# Designing a minibinder for a DinB-like protein

How do you hold on to a surface that mixes aromatic rings, charged side chains and exposed backbone? A ring needs something to lie against, while a polar group that gives up its water needs a new partner. This site on a bacterial DinB-like domain-containing protein poses both problems, across helices and loops.

Here is the target: MEDPMSEPPYAARLRAVIDAAEPRLLALDAAATARRPAPGAWSPREIVGHLIDSASHNHQRFVRARWQDDLVFDGYAQDAWVDAQRYVDADWRELVALWALYNRHVARVMSATPDAVRTREHARHALDRIAWRTVPADRPATLDYFMADYVGHLEHHLRQVLGDDWALRTP

And here is our starting binder, 80 residues long: QSLASLTDEEYWEFQDIMDEIDRALAEAAAADGAVLYYDSRGYPVIHYYNNYYDDDDDDVDVDNDELQELGLALLRLRRQ

Structure prediction before any mutation:
Amino acid sequence: MEDPMSEPPYAARLRAVIDAAEPRLLALDAAATARRPAPGAWSPREIVGHLIDSASHNHQRFVRARWQDDLVFDGYAQDAWVDAQRYVDADWRELVALWALYNRHVARVMSATPDAVRTREHARHALDRIAWRTVPADRPATLDYFMADYVGHLEHHLRQVLGDDWALRTP
Amino acid sequence: QSLASLTDEEYWEFQDIMDEIDRALAEAAAADGAVLYYDSRGYPVIHYYNNYYDDDDDDVDVDNDELQELGLALLRLRRQ
């Protein structure tokens, strides 16, 4: 039987998450989004800013994976990036808009990636360091897993901002 | 079993289990007068408030590798 769904499930999930989260993010009191809930924790503006940085780095990684023989990519200094871009001082609505648009594009990249490319096993990868739910360096990894992990990480951070009641759940 | 070997359904069930674990950690921290937050990697940290003239408040990192192993073990048990 032919596969009736050619796009990856996590790409559809990412779009659904954006559609659910965006109006809730915009409904937050914008002034309150600059407040850190604990010493050392990011404010909502910094979390959304981090998700923009994450989109930027992973967009490029996902595209490059089409022509690379491995999944080896550099990490980046996430705290330094958030601080340097002064997300805490940014306009909340502009951050949310950029986050939503960029991640809709990331979903398009995921959907445009052929199945053979996504399922290829790579013995060489950096998912022991750059994935949220890490894969040991001595186990093979796939772009499918890396893309699914990206969505899981994004949902995790959105839960920090919006709490538990908004999130999409599996049955 | 590696996370990379999970089916899509298994992966999202694993994430639901990890959310339950995080909630339990947050509740335990709150019972001790502490708060759970996440570092830039998305890993849990428990912040204990200092009362007076001691050094800064204490942060205790939670071992993410142990949490992932626990989550995978619980996933396997649910699917038996």

Every structure and binding effect we discuss is computed, and none is measured. Each variant makes replacements in the binder and is compared with the template, the best design so far.

## The turn between the strands

When Arg41 to Glu is modeled, the complex is greatly destabilized, and no reliable pose emerges. Arg41 only grazes the target's Gln78, Trp132 and His153, so its contacts hardly explain this. Reversing the charge may matter, with the target's Asp79 near this turn.

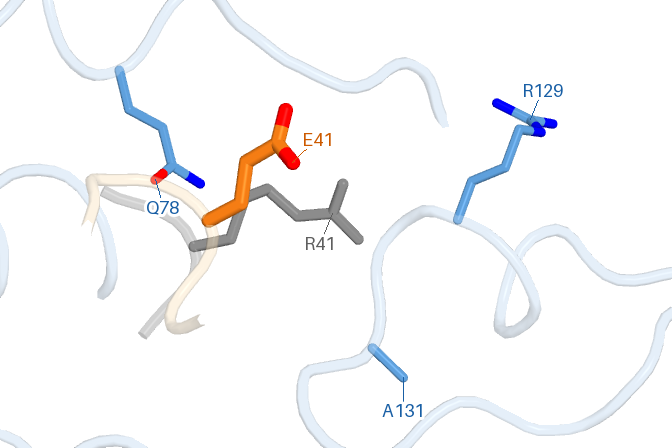
Arg41 to Glu beside the target's Gln78, Arg129 and Ala131, with the old side chain gray, the new one orange and target residues blue. In every panel, a dashed line is a polar contact in that particular model; the text goes by what most predictions agree on, which may be fewer bonds.

With Tyr43 to Arg, predicted affinity falls far below the template's, again without a dependable pose. The tyrosine lies against the target's Trp132 and hydrogen-bonds to its backbone. A flexible, charged arginine probably cannot do both jobs.

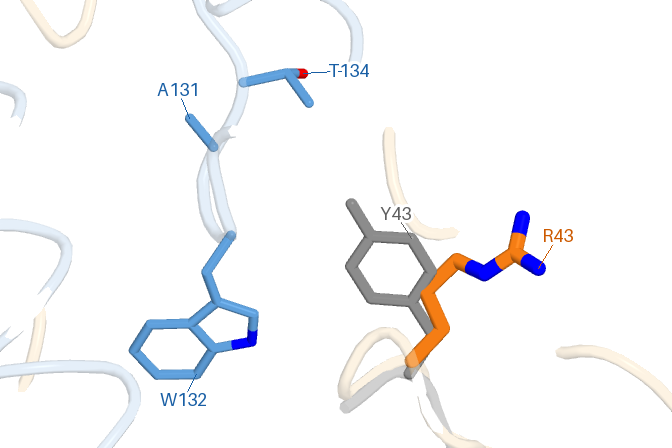
Tyr43 to Arg near the target's Ala131, Trp132 and Thr134.

## The first helix and its surroundings

The binder bearing Trp12 to Phe, Arg23 to Gln and Asp65 to Gly is predicted to engage less tightly than the template. The smaller ring keeps the target's Arg13 and Val151 but loses Gly152, whose lack of a side chain leaves room for a broad ring. The other two positions had only marginal contacts. The binder's Gly42 also loses its backbone hydrogen bond to the target's Trp132.

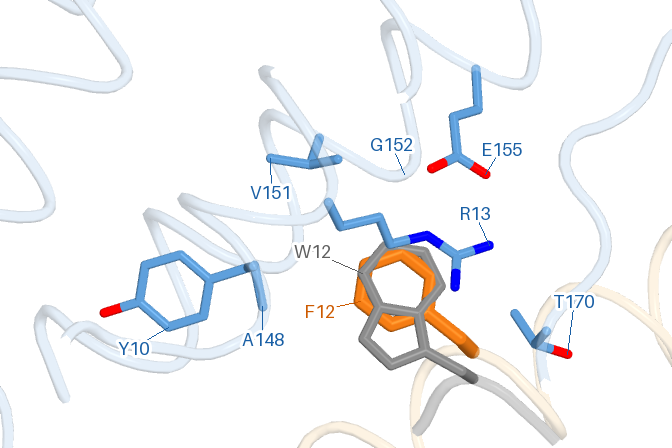
Trp12 to Phe among the target's Arg13, Val151 and Gly152.

Modeling Leu3 to Ile, Glu13 to Lys and Gln15 to Pro severely destabilizes the complex, leaving its arrangement uncertain. Leu3 had rested on the target's Arg133 and Tyr145, and Gln15 on its Trp132; Glu13 had no lasting contact. Proline inside a helix is a natural suspect, though it is not tested alone.

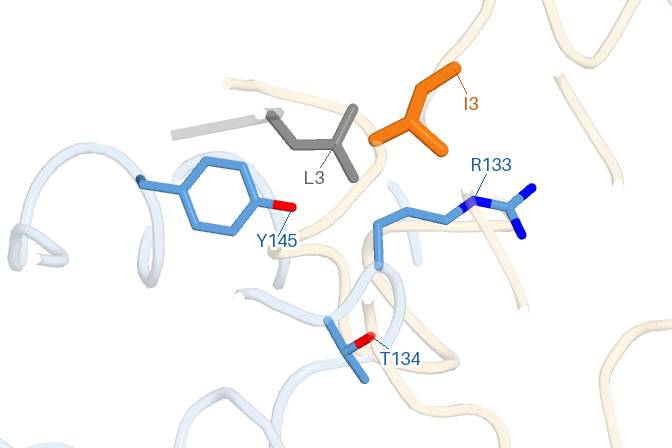
Leu3 to Ile, overlaid on the template's pose, near the target's Arg133 and Tyr145.

Combining Asp22 to Glu, Arg23 to Phe and Arg41 to Asn lowers predicted affinity. Glu22 gains a salt bridge to the target's Arg133, while the binder's Asn64 loses its hydrogen bond to that same arginine. Positions 23 and 41 still touch only lightly. A new salt bridge does not guarantee a net gain.

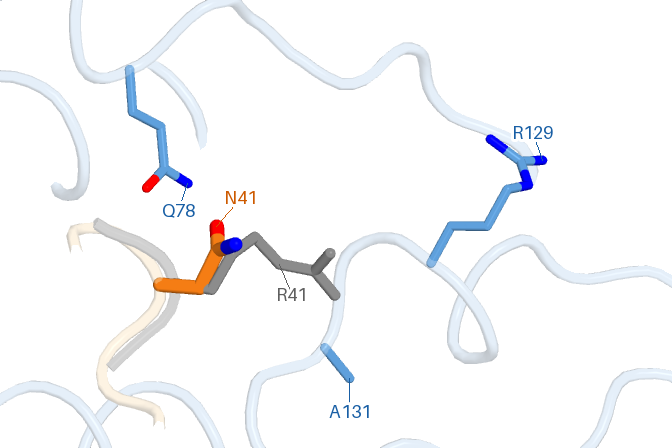
Arg41 to Asn near the target's Gln78, Arg129 and Ala131.

The binder bearing Tyr11 to Phe is expected to hold the target more tightly, and becomes the template. Both rings sit on the target's Tyr145 and Ala148, so the contacts offer no explanation. Perhaps the hydroxyl costs more to strip of water than it earns here.

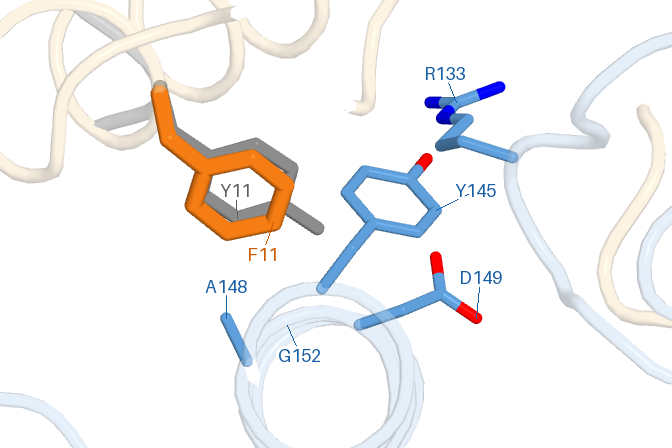
Tyr11 to Phe beside the target's Tyr145, Ala148 and Asp149.

## The strands and the amino terminus

When Met18 to Ile, Arg41 to Asp and Tyr43 to Arg are modeled, the complex is greatly destabilized and has no trustworthy pose. Met18 had lain against the target's Arg133. Since Arg43 alone was already very costly, we learn little about isoleucine.

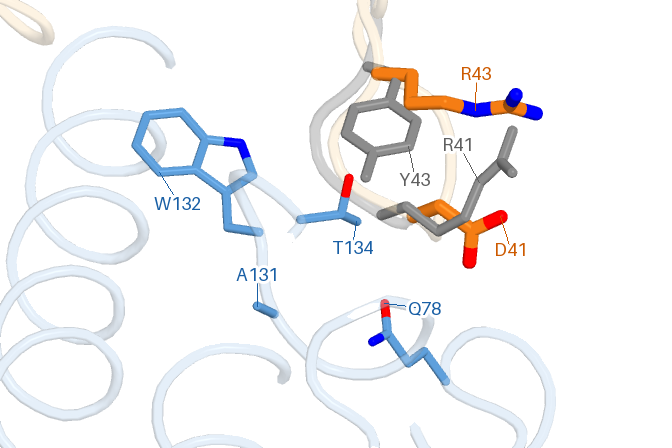
Tyr43 to Arg and Arg41 to Asp near the target's Gln78 and Trp132.

With Leu3 to Pro, Asp8 to Phe and Tyr38 to Phe, predicted affinity roughly matches the template's, so the template stays. Phe8 extends from the target's Pro9 onto Tyr10, Asp144 and Ala148, while positions 3 and 38 keep their partners. But the binder's Trp12 leaves the target's Gly152, and its Gly42 loses the bond to the target's Trp132. Gains and losses may cancel.

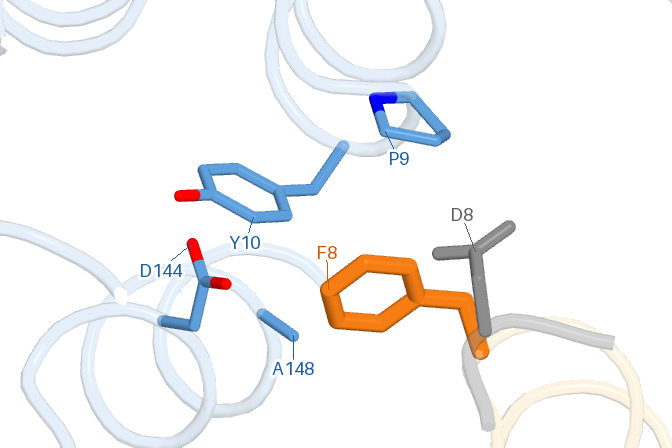
Asp8 to Phe against the target's Pro9, Tyr10, Asp144 and Ala148.

The binder bearing Asp39 to Glu is predicted to engage far less tightly. The charge is unchanged, and Asp39 only brushed the target's His157. Yet that touch disappears, along with the backbone bond from the binder's Gly42 to the target's Trp132. The shorter side chain may help shape the turn.

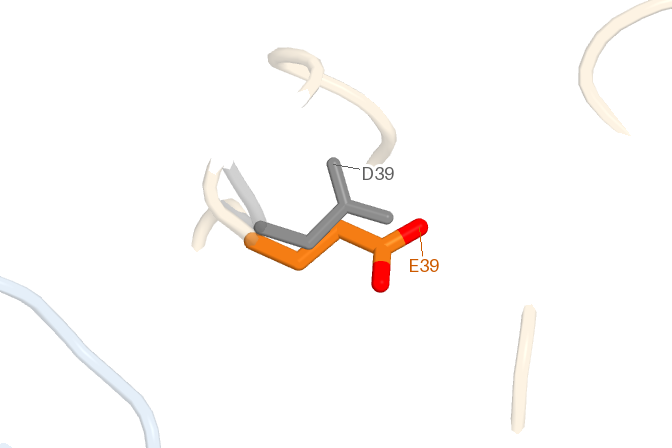
Asp39 to Glu, with no target residue close enough to draw.

Modeled together, Ser2 to Tyr, Leu3 to Pro and Tyr38 to Phe stabilize the complex, and all three enter the template. Serine scarcely reached the target, whereas Tyr2 lies against its Pro136 and Arg139. Pro3 keeps the target's Arg133 but gives up Tyr145, and Phe38 stays on its His156 and Gln160. These last two replacements appeared in the earlier tie, which points toward Tyr2 without isolating it.

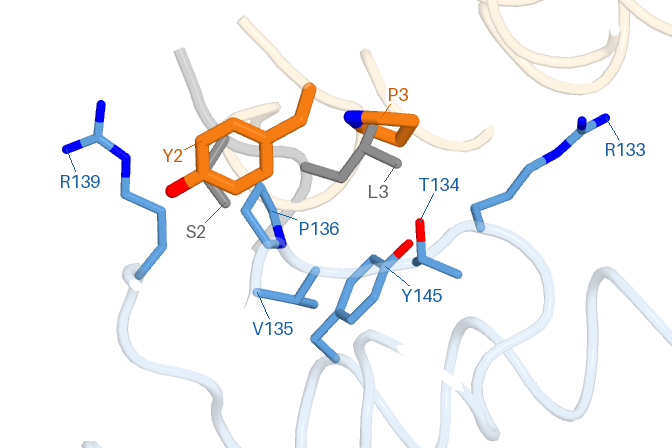
Leu3 to Pro and Ser2 to Tyr near the target's Arg133, Pro136 and Arg139.

With Ser5 to Asp, Ser40 to Ala and Asp55 to Ser, predicted affinity rises, and we carry all three forward. Position 5, previously without a partner, forms a salt bridge to the target's Arg139. Ala40 gives up serine's hydrogen bond to the target's Gln78, but still nestles against that residue and Trp42, and keeps a backbone bond to His50. Position 55 stays out of contact. The salt bridge is a plausible contributor, though we cannot divide the credit.

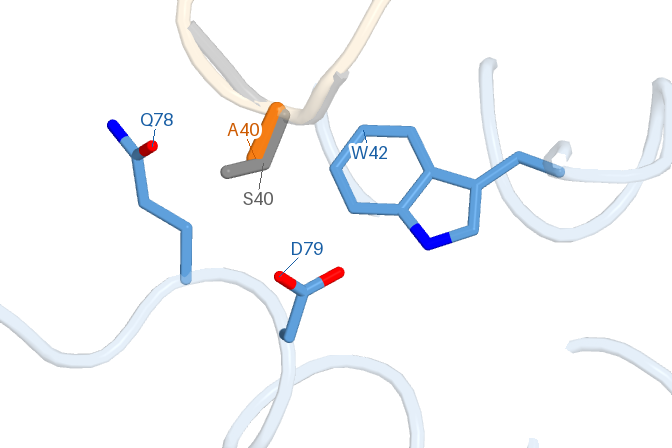
Ser40 to Ala beside the target's Trp42, Gln78 and Asp79.

## The aromatic side chains across the interface

The binder bearing Trp12 to Phe, Val35 to Ile and Phe38 to Tyr is expected to engage less tightly. Ile35 and Tyr38 keep their predecessors' partners. Phe12 picks up the target's Tyr10 but again loses Gly152, suggesting that tryptophan's breadth matters. The binder's Asp8 also approaches the target's Asp144, a possible repulsion.

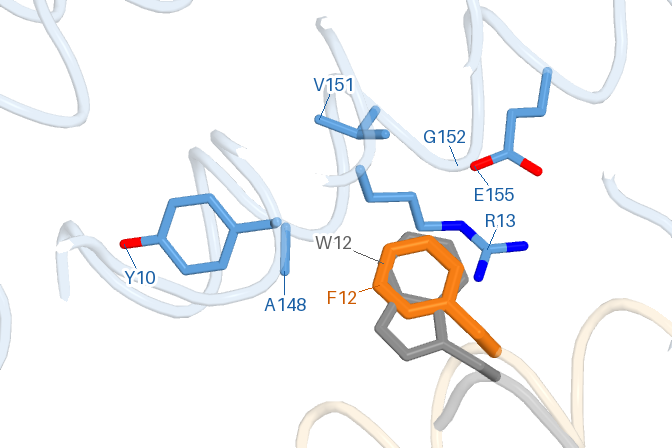
Trp12 to Phe near the target's Tyr10, Arg13, Val151 and Gly152.

When Phe38 to Met, Asp39 to Asn and Arg41 to Tyr are modeled, the complex is strongly destabilized and cannot be placed reliably. This removes the ring lying on the target's His156 and Gln160 and neutralizes two charges around the turn. Any of these could be responsible.

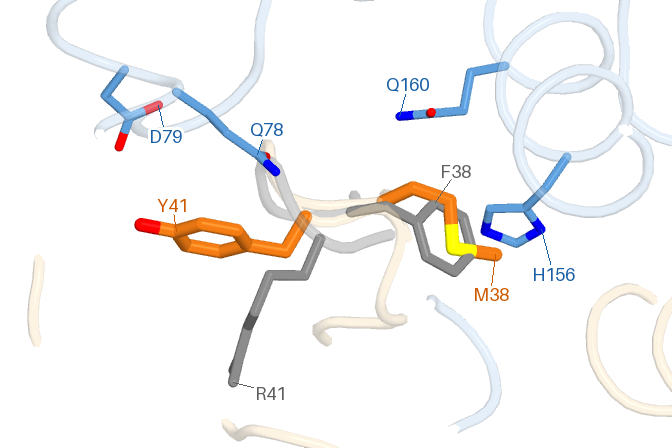
Phe38 to Met and Arg41 to Tyr near the target's Gln78, Asp79, His156 and Gln160.

With Phe14 to Tyr, predicted affinity decreases. Either ring rests on the target's Arg133, so the contacts leave this unexplained. The added hydroxyl may lack a good partner.

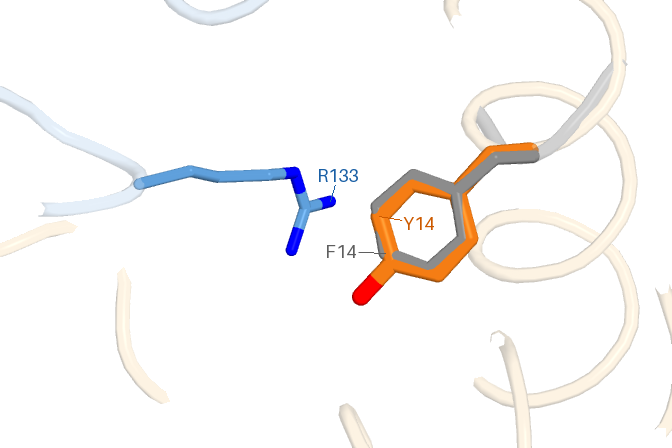
Phe14 to Tyr beside the target's Arg133.

The binder bearing Phe11 to Tyr, Asp22 to Gln and Tyr43 to Met is predicted to engage far more weakly, with no convincing pose. Asp22 barely reached the target's His156. Position 11 regains its less favored hydroxyl, and methionine offers the target's Trp132 neither a ring nor a hydroxyl; both could contribute.

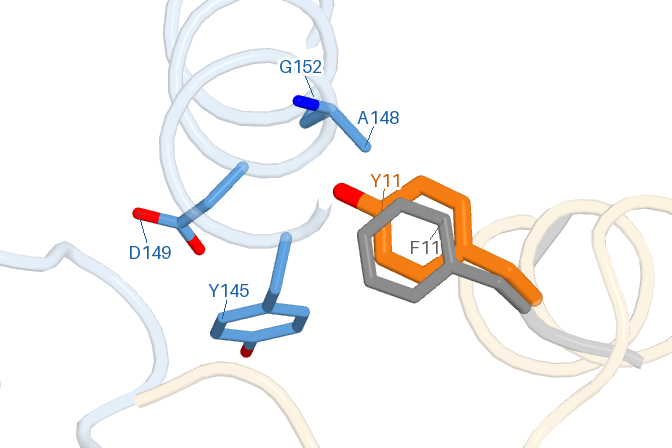
Phe11 to Tyr, overlaid on the template's pose, near the target's Tyr145 and Ala148.

Modeling Tyr37 to Phe, Arg41 to Trp and His47 to Met greatly destabilizes the complex. Phe37 still covers the target's Gly40 and Ala41, and Trp41 settles on its Gln78. Met47 keeps the target's Pro39 but loses Ala38, and the binder's Gln15 leaves the target's Trp132. Every variant lacking Arg41 fares worse, suggesting a role beyond its light contacts.

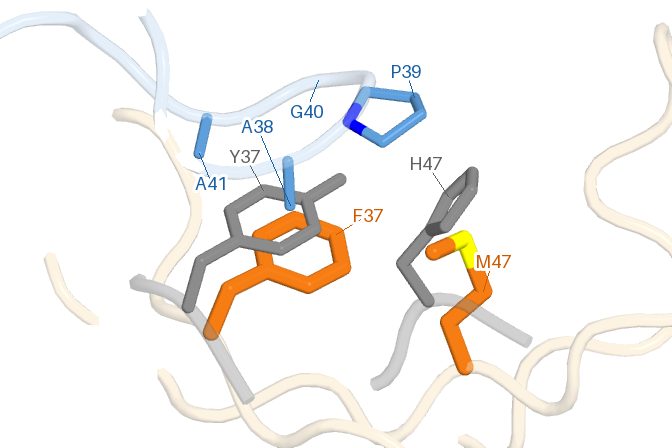
Tyr37 to Phe and His47 to Met along the target's Ala38, Pro39, Gly40 and Ala41.

## The whole interface

The best design is the template carrying Tyr2, Pro3, Asp5, Phe11, Phe38, Ala40 and Ser55. It is predicted to bind far better than the start, with a confidently modeled interface.

Its sequence is: QYPADLTDEEFWEFQDIMDEIDRALAEAAAADGAVLYFDARGYPVIHYYNNYYDSDDDDVDVDNDELQELGLALLRLRRQ

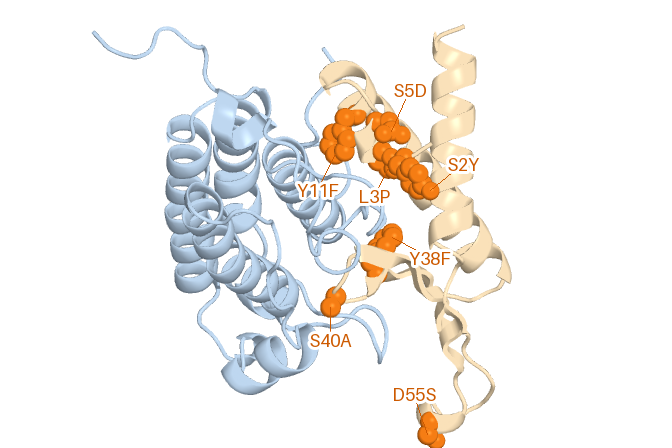
The final complex, with the target pale blue, the binder pale orange and side chains that differ from the start as orange spheres.

So what does this target want? On the binder's first helix, the predictions favor Phe11 against the target's Tyr145 and Ala148, a broad Trp12 over its Arg13, Val151 and Gly152, and Phe14 on its Arg133. The binder's Asp16 and Asp19 complement the target's Arg159, though neither was varied. At the amino terminus, the favored combinations place a ring at position 2 and an acid at position 5, both meeting the target's Arg139.

On the strands, the predictions favor a ring at position 38 against the target's His156 and Gln160, and Tyr43 to both cover its Trp132 and bond to that residue's backbone. Between them, keep the binder's Asp39 and Arg41, with a small side chain at position 40. Avoid hydroxyls on the rings at 11 and 14, and be wary of a smaller ring at 12 or proline within the helix. Above all, the predictions argue against treating a residue as dispensable because it hardly touches the target.